# Side-chain changes in a helical minibinder against a Myxococcota acyl-CoA thioesterase

The surface covered by the binder is a face of β-sheet, with its bordering loops, on an acyl-CoA thioesterase from Myxococcota. It mixes threonines and small nonpolar side chains with histidine and arginine. All structures and outcomes described here are computational predictions, untested by experiment.

Target sequence: MSTAPGAASPAAASPDVEAPTFTLCFDVRDEDIDALGHASNIAYVRWIQDVAKAHSEAVGWDHARYLELGALFVVRRHEIDYLRSAFASDSLVATTQIHGFKAATCRRHTRIHRVADGIELARAVTTWALVSAEDGRPKRIPPAIHEAFARPPATEPRRA

Starting binder, 82 residues: NELEKIEKLAKKGLKKAEKELKAKDPKKKFKKLAKELEKEFKKIVPDKEELKEILKNLQYSINLSEEQQPIFFTLLYAVLDK

The predicted pose of the binder on its target:
């Protein structure tokens, strides 16, 4: 099970500081390719959620820690622009940052580019909601999550 | 110093990448730019592993707009040959 974070950092709230950015590098896999010969739209959704999970882990909020909190982030909404196709063996970079918080939700922006030619393949805005692990009701995002995402993550592009 | 030279070169490369990605046929130009930058970076820092570490850390010293961030990181990954 995978829980993706979503916390606006205190740094993002500062007037002069942009939200910390996280990147993930990965290869398109053969199983991502559909009958039309390019990566399925479902694969893009998985990539978007994967980079969010990796970002949360990089700032110290993994699944076990969310369960200790008694809460999990769930996706409420994906808004995805599919701009270009991805193909088997392409290397891609997903770049993500958190752009805003409400009491129980946050918005995450993600862009996906192909390494070989720099072309943007997709843009996404994802709304994540923190919910109780027990009953699924909305929970207020605690300051500890805000603080974790305020710090620059220890980032290195990854290969899948 | 070496870090300042690398930072200047990376900023120049980013501006070139931004122009080329708006151009008519960006694919070959982006790949050429990445190869040219790799050669220039190696003149300053010949040790590949040391260069890789410096390039990874540039993200903390360069102000990047939301539109520039994915271009910058994609270019750096391309320079590192992955």
């Amino acid at each position: 099970m995978s829980t993706a974070p979503g916390a606006a950092s205190p740094a993002a709230a500062s007037p002069d500081v942009e939200a910390p950015t996280f990147t993930l590098c990965f290869d398109v896999r053969d199983e991502d390719i559909d009958a039309l010969g390019h990566a399925s739209n479902i694969a893009y959704v998985r990539w978007i959620q994967d980079v969010a999970k990796a970002h949360s882990e990089a700032v110290g909020w993994d699944h076990a820690r969310y369960l200790e909190l008694g809460a999990l982030f769930v996706v409420r909404r994906h808004e995805i622009d599919y701009l270009r196709s991805a193909f088997a063996s392409d290397s891609l970079v997903a770049t993500t940052q958190i752009h805003g918080f409400k009491a129980a939700t946050c918005r995450r922006h993600t862009r996906i580019h192909r390494v070989a030619d720099g072309i943007e393949l997709a843009r996404a805005v994802t709304t994540w909601a923190l919910v109780s692990a027990e009953d699924g009701r909305p929970k207020r995002i605690p300051p500890a999550i805000h603080e974790a995402f305020a710090r620059p993550p220890a980032t290195e592009p990854r290969r899948a | 110093n070496e870090l300042e030279k690398i930072e200047k070169l990376a900023k120049k490369g980013l501006k070139k990448a931004e122009k080329e990605l708006k151009a008519k046929d960006p694919k070959k130009k982006f790949k050429k730019l990445a190869k040219e930058l790799e050669k220039e970076f190696k003149k300053i820092v010949p040790d590949k592993e040391e260069l890789k570490e410096i390039l990874k850390n540039l993200q903390y010293s360069i102000n990047l707009s939301e539109e520039q961030q994915p271009i910058f990181f994609t270019l750096l990954y391309a320079v590192l040959d992955k």

Binder helix 4 lies across the sheet, from target H109 and R111 to C25 and V93. Helices 1 and 2 meet the target loop at D117, G118 and I119, and helix 3 reaches target P152. Each variant is compared with its parent, the best design up to that point, and only the changes of a favorable variant are carried forward.

(1) P70->A replaces a helix 4 proline that rests on target T95, R111 and H113. The change is computed to be favorable and enters the parent. Alanine keeps the same neighbors, while binder E66 settles against target Q97 and H109 and binder E67 loses its salt bridge to R111. Alanine probably suits the helix better, restoring a backbone NH while remaining small enough for the site.

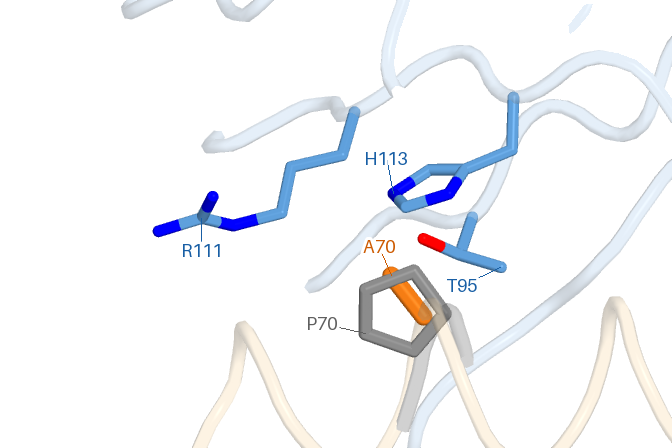
P70->A beside target T95, R111 and H113, with the old side chain gray, the new one orange and target residues blue. Dashes in these pictures mark polar contacts in a single prediction; some don't hold up in repeat predictions, and the text doesn't count them.

(2) L21->M/F73->W alters a helix 1 leucine touching target G118 and I119 and a helix 4 phenylalanine lying on T21 and T23. This pair is computed to be unfavorable. M21 retains only G118, and W73 trades T21 for P157. Hydrogen bonds from binder Q69 to target Q97 and binder Y77 to target T23 disappear. The bulky indole may displace its neighbors, although the methionine could also contribute.

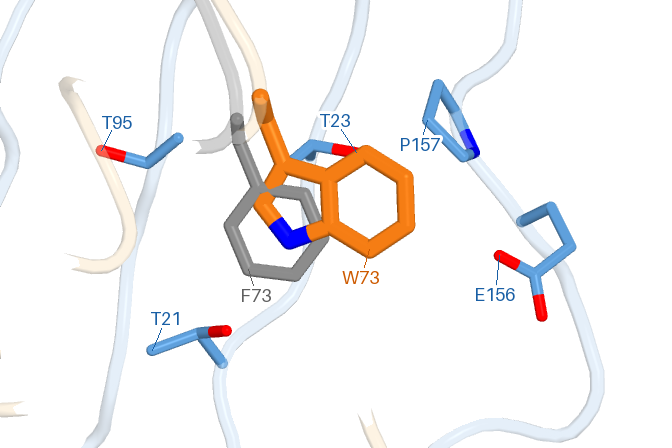
F73->W with target T21, T23 and P157.

(3) Y60->I/E67->V/Y77->F changes the binder residues that meet, respectively, target P152, R111 and the C25 and V93 patch; Y77 also hydrogen-bonds to T23. The result is computed to be strongly unfavorable. The binder shifts and I60 has no lasting contact, though V67 stays on R111 and F77 on its patch. Shorter reach at position 60 or the poor helix propensity of valine may matter as much as the missing hydroxyl at 77.

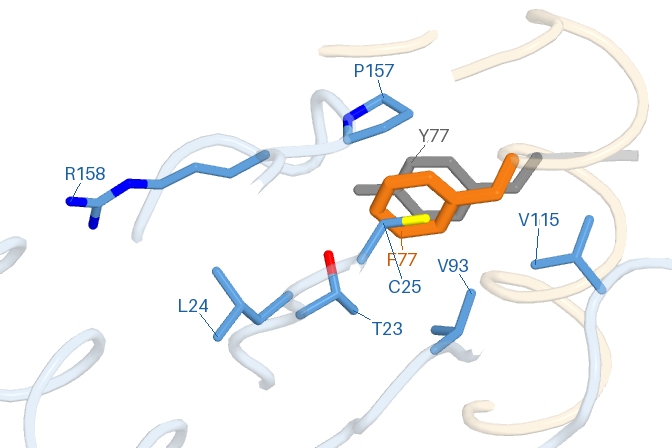
Y77->F with target T23, C25, V93 and P157.

(4) In F30->M/Q69->N/F73->M, the original F30 covers target D117 and G118, Q69 hydrogen-bonds to T21 and Q97, and F73 lies over T21 and T23. Together the changes are computed to be strongly unfavorable. The binder can no longer be placed reliably, so there are no new contacts to explain the result.

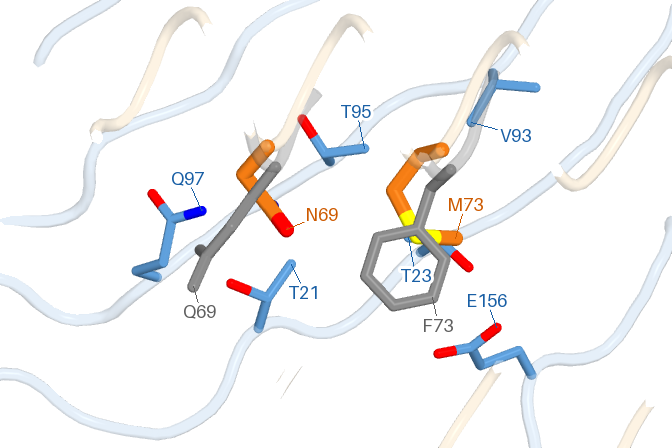
F73->M and Q69->N, overlaid on the parent's pose, near target T21, T23 and Q97.

(5) P26->F/Y60->R/A70->D involves binder contacts with target I119, with P152, and with T95, R111 and H113, in that order. It is computed to be highly unfavorable, and no dependable binding mode emerges. Burying a carboxylate in the close-fitting site at position 70 could be costly even beside an arginine, but that change is not tested alone.

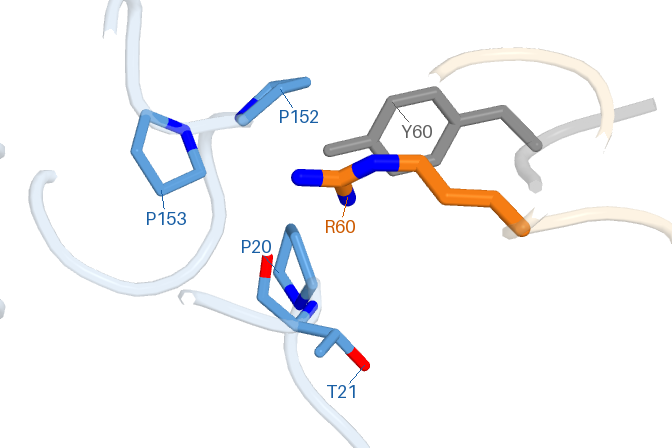
Y60->R, overlaid on the parent's pose, near target P20, T21, P152 and P153.

(6) L21->V/K56->F changes the leucine on target G118 and I119 and a helix 3 lysine lying against target E156. Computed to be favorable, the pair joins the parent. V21 keeps G118, while F56 spans E156 and P157. Binder Q59 gains a hydrogen bond to the backbone of target T21, and binder Y77 gains packing against T23. Aromatic rings sit well on proline, a plausible source of the gain, though valine may share the credit.

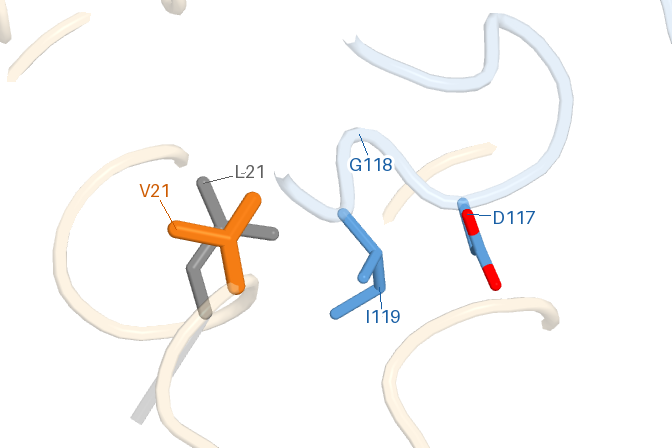
L21->V with target D117, G118 and I119.

(7) F30->W/F56->K/Q59->R replaces the ring on target D117 and G118, the ring on E156 and P157, and the glutamine bonded to the T21 backbone. This combination is computed to be strongly unfavorable, leaving the binder's position uncertain. Removing the ring beside P157 may contribute, but the effects cannot be separated.

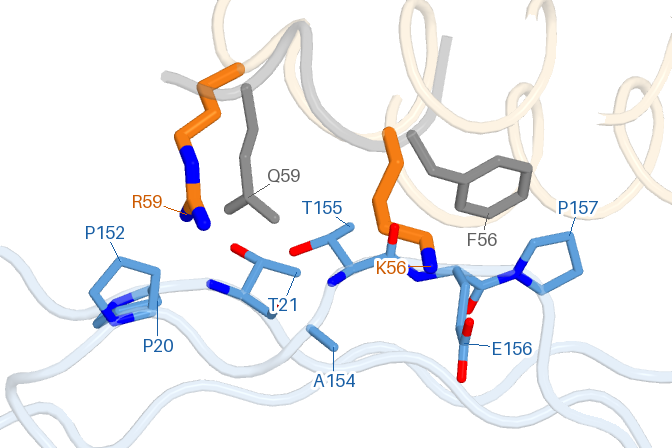
Q59->R and F56->K, overlaid on the parent's pose, near target T21, E156 and P157.

(8) A78->Y enlarges a helix 4 alanine that only grazes target V115. On its own, this change is computed to be strongly unfavorable, and the complex has no well-defined arrangement. There is probably no room for a ring here, whether against the target or within the binder. Light contact need not mean an empty pocket.

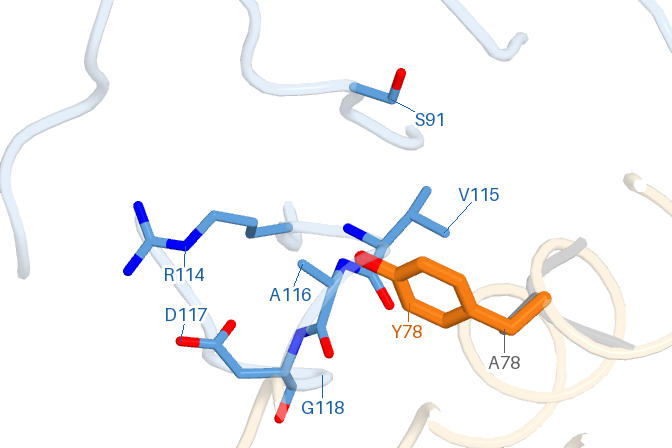
A78->Y, overlaid on the parent's pose, near target R114, V115 and A116.

(9) E66->Q/Y77->Q/K82->E alters the glutamate against target Q97 and H109, a terminal lysine with no stable partner, and the tyrosine that covers T23, C25, V93 and P157 while hydrogen-bonding to T23 and the R158 backbone. The variant is computed to be markedly unfavorable. Q66 keeps its neighbors and bonds to target H99 and the H109 backbone. Q77 touches C25, V93 and V115 but no longer links the sheet to P157 and R158, suggesting that an amide is a poor substitute for the phenol ring.

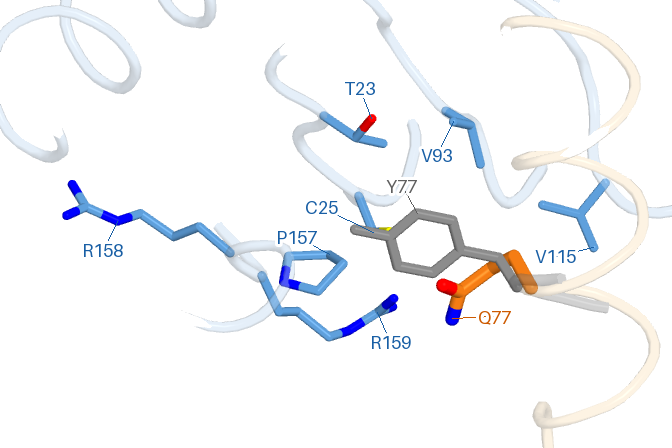
Y77->Q with target T23, C25, V93, P157 and R158.

(10) P26->E/E67->L exchanges the helix 2 proline on target I119 and the helix 4 glutamate on target R111. The outcome is computed to be strongly unfavorable, with no trustworthy placement of the binder. Either change could be a chemical mismatch, since one puts charge beside isoleucine and the other removes an acid from beside arginine.

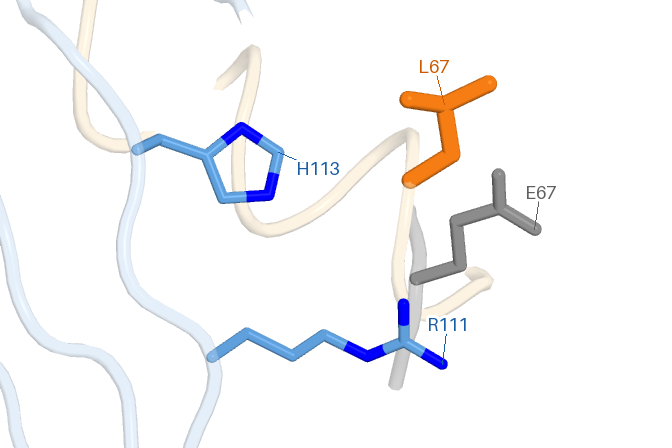
E67->L, overlaid on the parent's pose, near target R111 and H113.

(11) F56->V acts alone on the binder ring that spans target E156 and P157. The substitution is computed to be unfavorable. Valine touches T155 and P157, but binder Q59 loses its bond to the target T21 backbone and binder Y77 its packing on T23. The broader phenylalanine may seat helix 3 better than a short, β-branched side chain does.

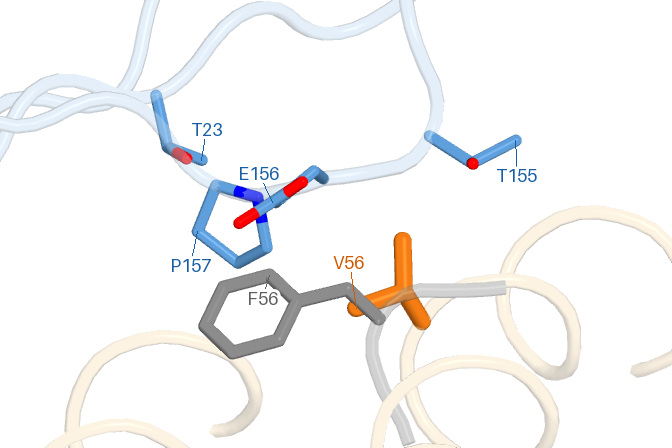
F56->V with target T155, E156 and P157.

(12) F30->W/S61->E changes the phenylalanine over target D117 and G118 and a helix 3 serine that makes no consistent target contact. The two are computed to be strongly unfavorable together. No reliable pose results, and the contacts do not reveal which change is responsible.

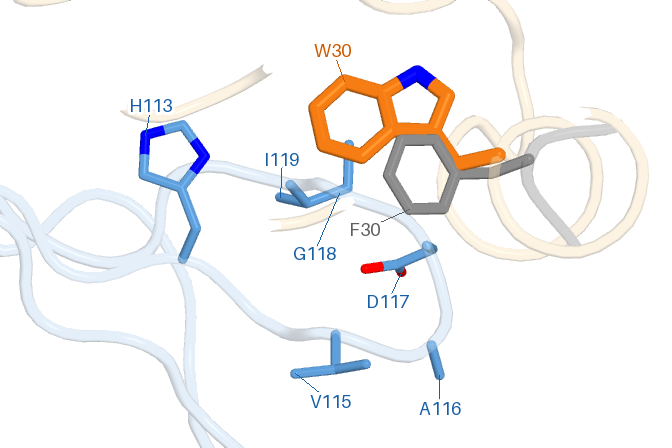
F30->W, overlaid on the parent's pose, near target V115, A116, D117 and G118.

(13) F56->L/F73->L/K82->R replaces the rings on target E156 and P157 and on T21 and T23, along with the unengaged terminal lysine. This set is computed to be highly unfavorable. L56 loses steady hold of the target, L73 lies on T23 and T95, and R82 remains free. Binder Q59 and Y77 lose their hydrogen bonds to target T21 and T23, respectively. The detachment of L56 fits a preference for a ring at that position.

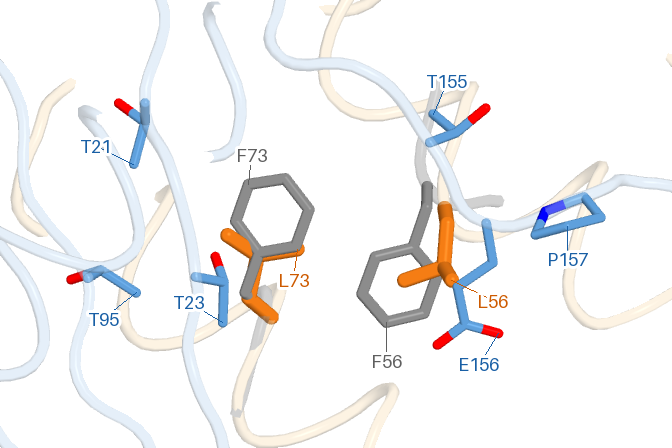
F73->L and F56->L with target T23, T95, E156 and P157.

(14) I71->F/Y77->M alters two helix 4 residues, an isoleucine that brushes target H113 and the tyrosine linking the sheet to P157 and R158. The pair is computed to be strongly unfavorable, and the binder's location is unresolved. Methionine lacks tyrosine's flat face and hydroxyl, though crowding at position 71 is also possible.

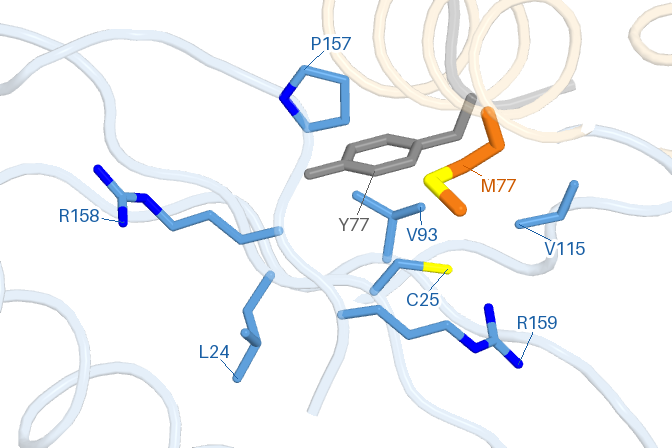
Y77->M, overlaid on the parent's pose, near target C25, V93, P157 and R158.

(15) In Q59->M/Y60->H/F73->L, the outgoing residues bond to the target T21 backbone, rest on P152, and cover T21 and T23, respectively. The changes are computed to be unfavorable. M59 touches T21 without a hydrogen bond, H60 leaves P152 and only skims T21, and L73 meets T23 and T95. Binder E67 also approaches the like-charged target E120. Lost proline packing and this repulsion are both plausible costs.

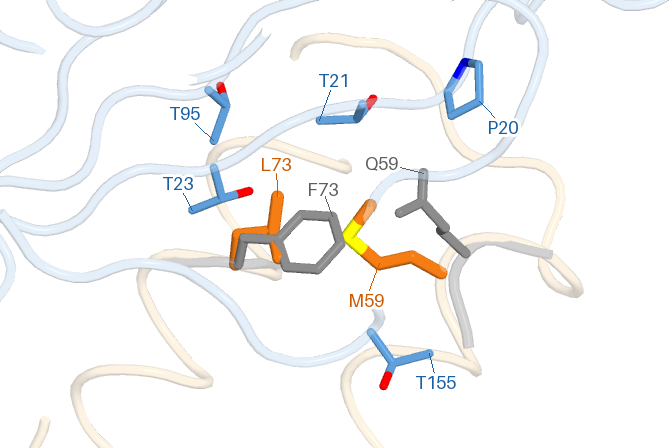
F73->L and Q59->M with target T21, T23 and T95.

(16) K27->R/F30->W/D81->F changes the helix 2 lysine on target A116 and D117, the phenylalanine on D117 and G118, and an aspartate near the binder's end with no regular contact. The trio is computed to be favorable and passes into the parent. R27 forms a salt bridge with D117, despite lying near target R114. W30 covers A116 to G118 and hydrogen-bonds to the V115 backbone, which phenylalanine cannot do, while F81 reaches P157. Any of these may help, and the setbacks with tryptophan in variants 7 and 12 probably depend on the accompanying changes.

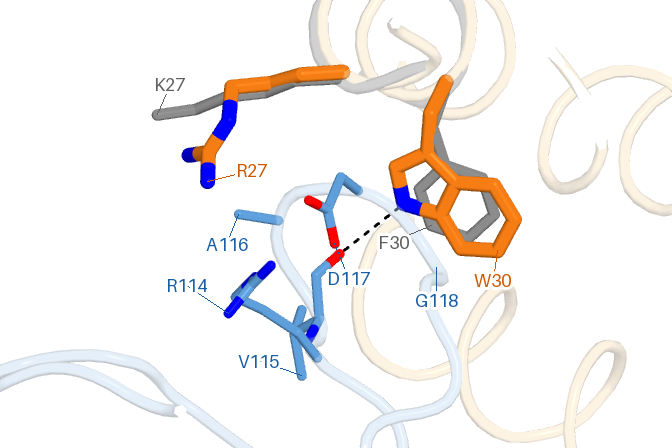
F30->W and K27->R with target R114, V115, A116, D117 and G118.

(17) E50->K/Q59->R/F73->A alters a helix 3 glutamate without a steady target partner, the glutamine bonded to the target T21 backbone, and the ring on T21 and T23. These changes are computed to be favorable and are retained. K50 stays free, R59 only grazes T21 and T23, and A73 touches T23. Binder Y60 now bonds to the T21 backbone and reaches P153, perhaps because removing the ring lets the helices settle differently. The hydrogen bonds from binder Q69 to target Q97 and binder Y77 to target T23 are lost, so neither appears essential.

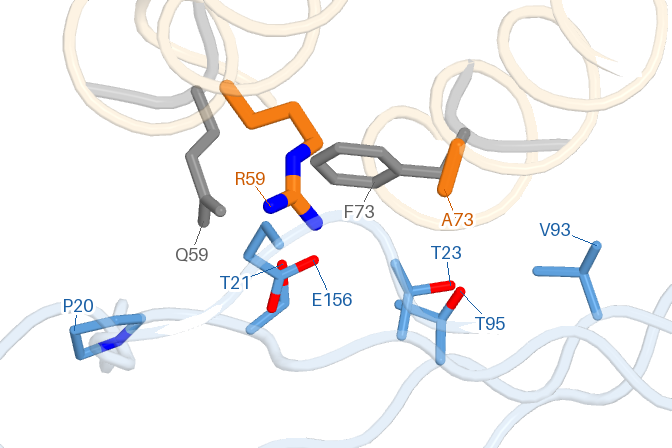
F73->A and Q59->R with target P20, T21, T23 and T95.

Variant 17 is the best design overall, carrying L21->V/K27->R/F30->W/E50->K/K56->F/Q59->R/P70->A/F73->A/D81->F. It is computed to be far more favorable than the start, and its interface is predicted with confidence.

Final binder: NELEKIEKLAKKGLKKAEKEVKAKDPRKKWKKLAKELEKEFKKIVPDKEKLKEILFNLRYSINLSEEQQAIFATLLYAVLFK

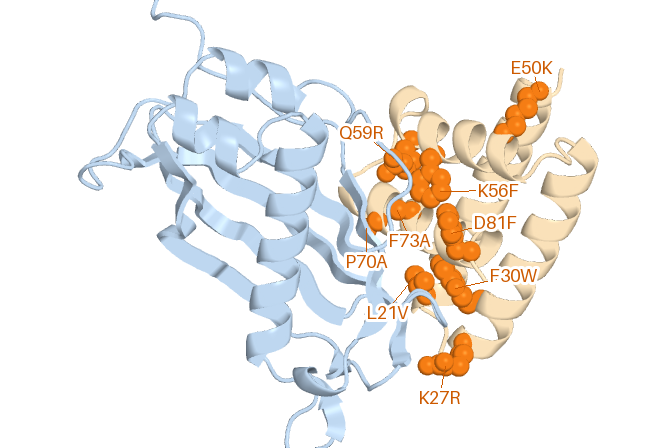
The final complex, with the target pale blue, the binder pale orange and side chains that differ from the start as orange spheres.

Against this target, the predictions favor small side chains where helix 4 crosses the middle of the sheet: alanine at binder position 70, over target T95, R111 and H113, and alanine at 73, over T23. Around this center they favor aromatic rings, with binder Y77 bridging target C25 and V93 to P157 and R158, Y60 among P20, P152 and P153, and F56 and F81 on P157. At the target's V115 to I119 loop, the preferred design pairs nonpolar V21 and P26 with a backbone hydrogen bond from W30 and a salt bridge from R27. It also keeps acidic E66 and E67 near target R111, and Q69 bonded to target T21.

Only the preferences at binder positions 56, 70 and 78 rest on single changes; the others are inferred from combinations. With that limit, the predictions argue against a bulky ring at 78, aliphatic replacements at 56, loss of tyrosine at 60 or 77, charge at 70, and a hydrophobic residue in place of glutamate at 67.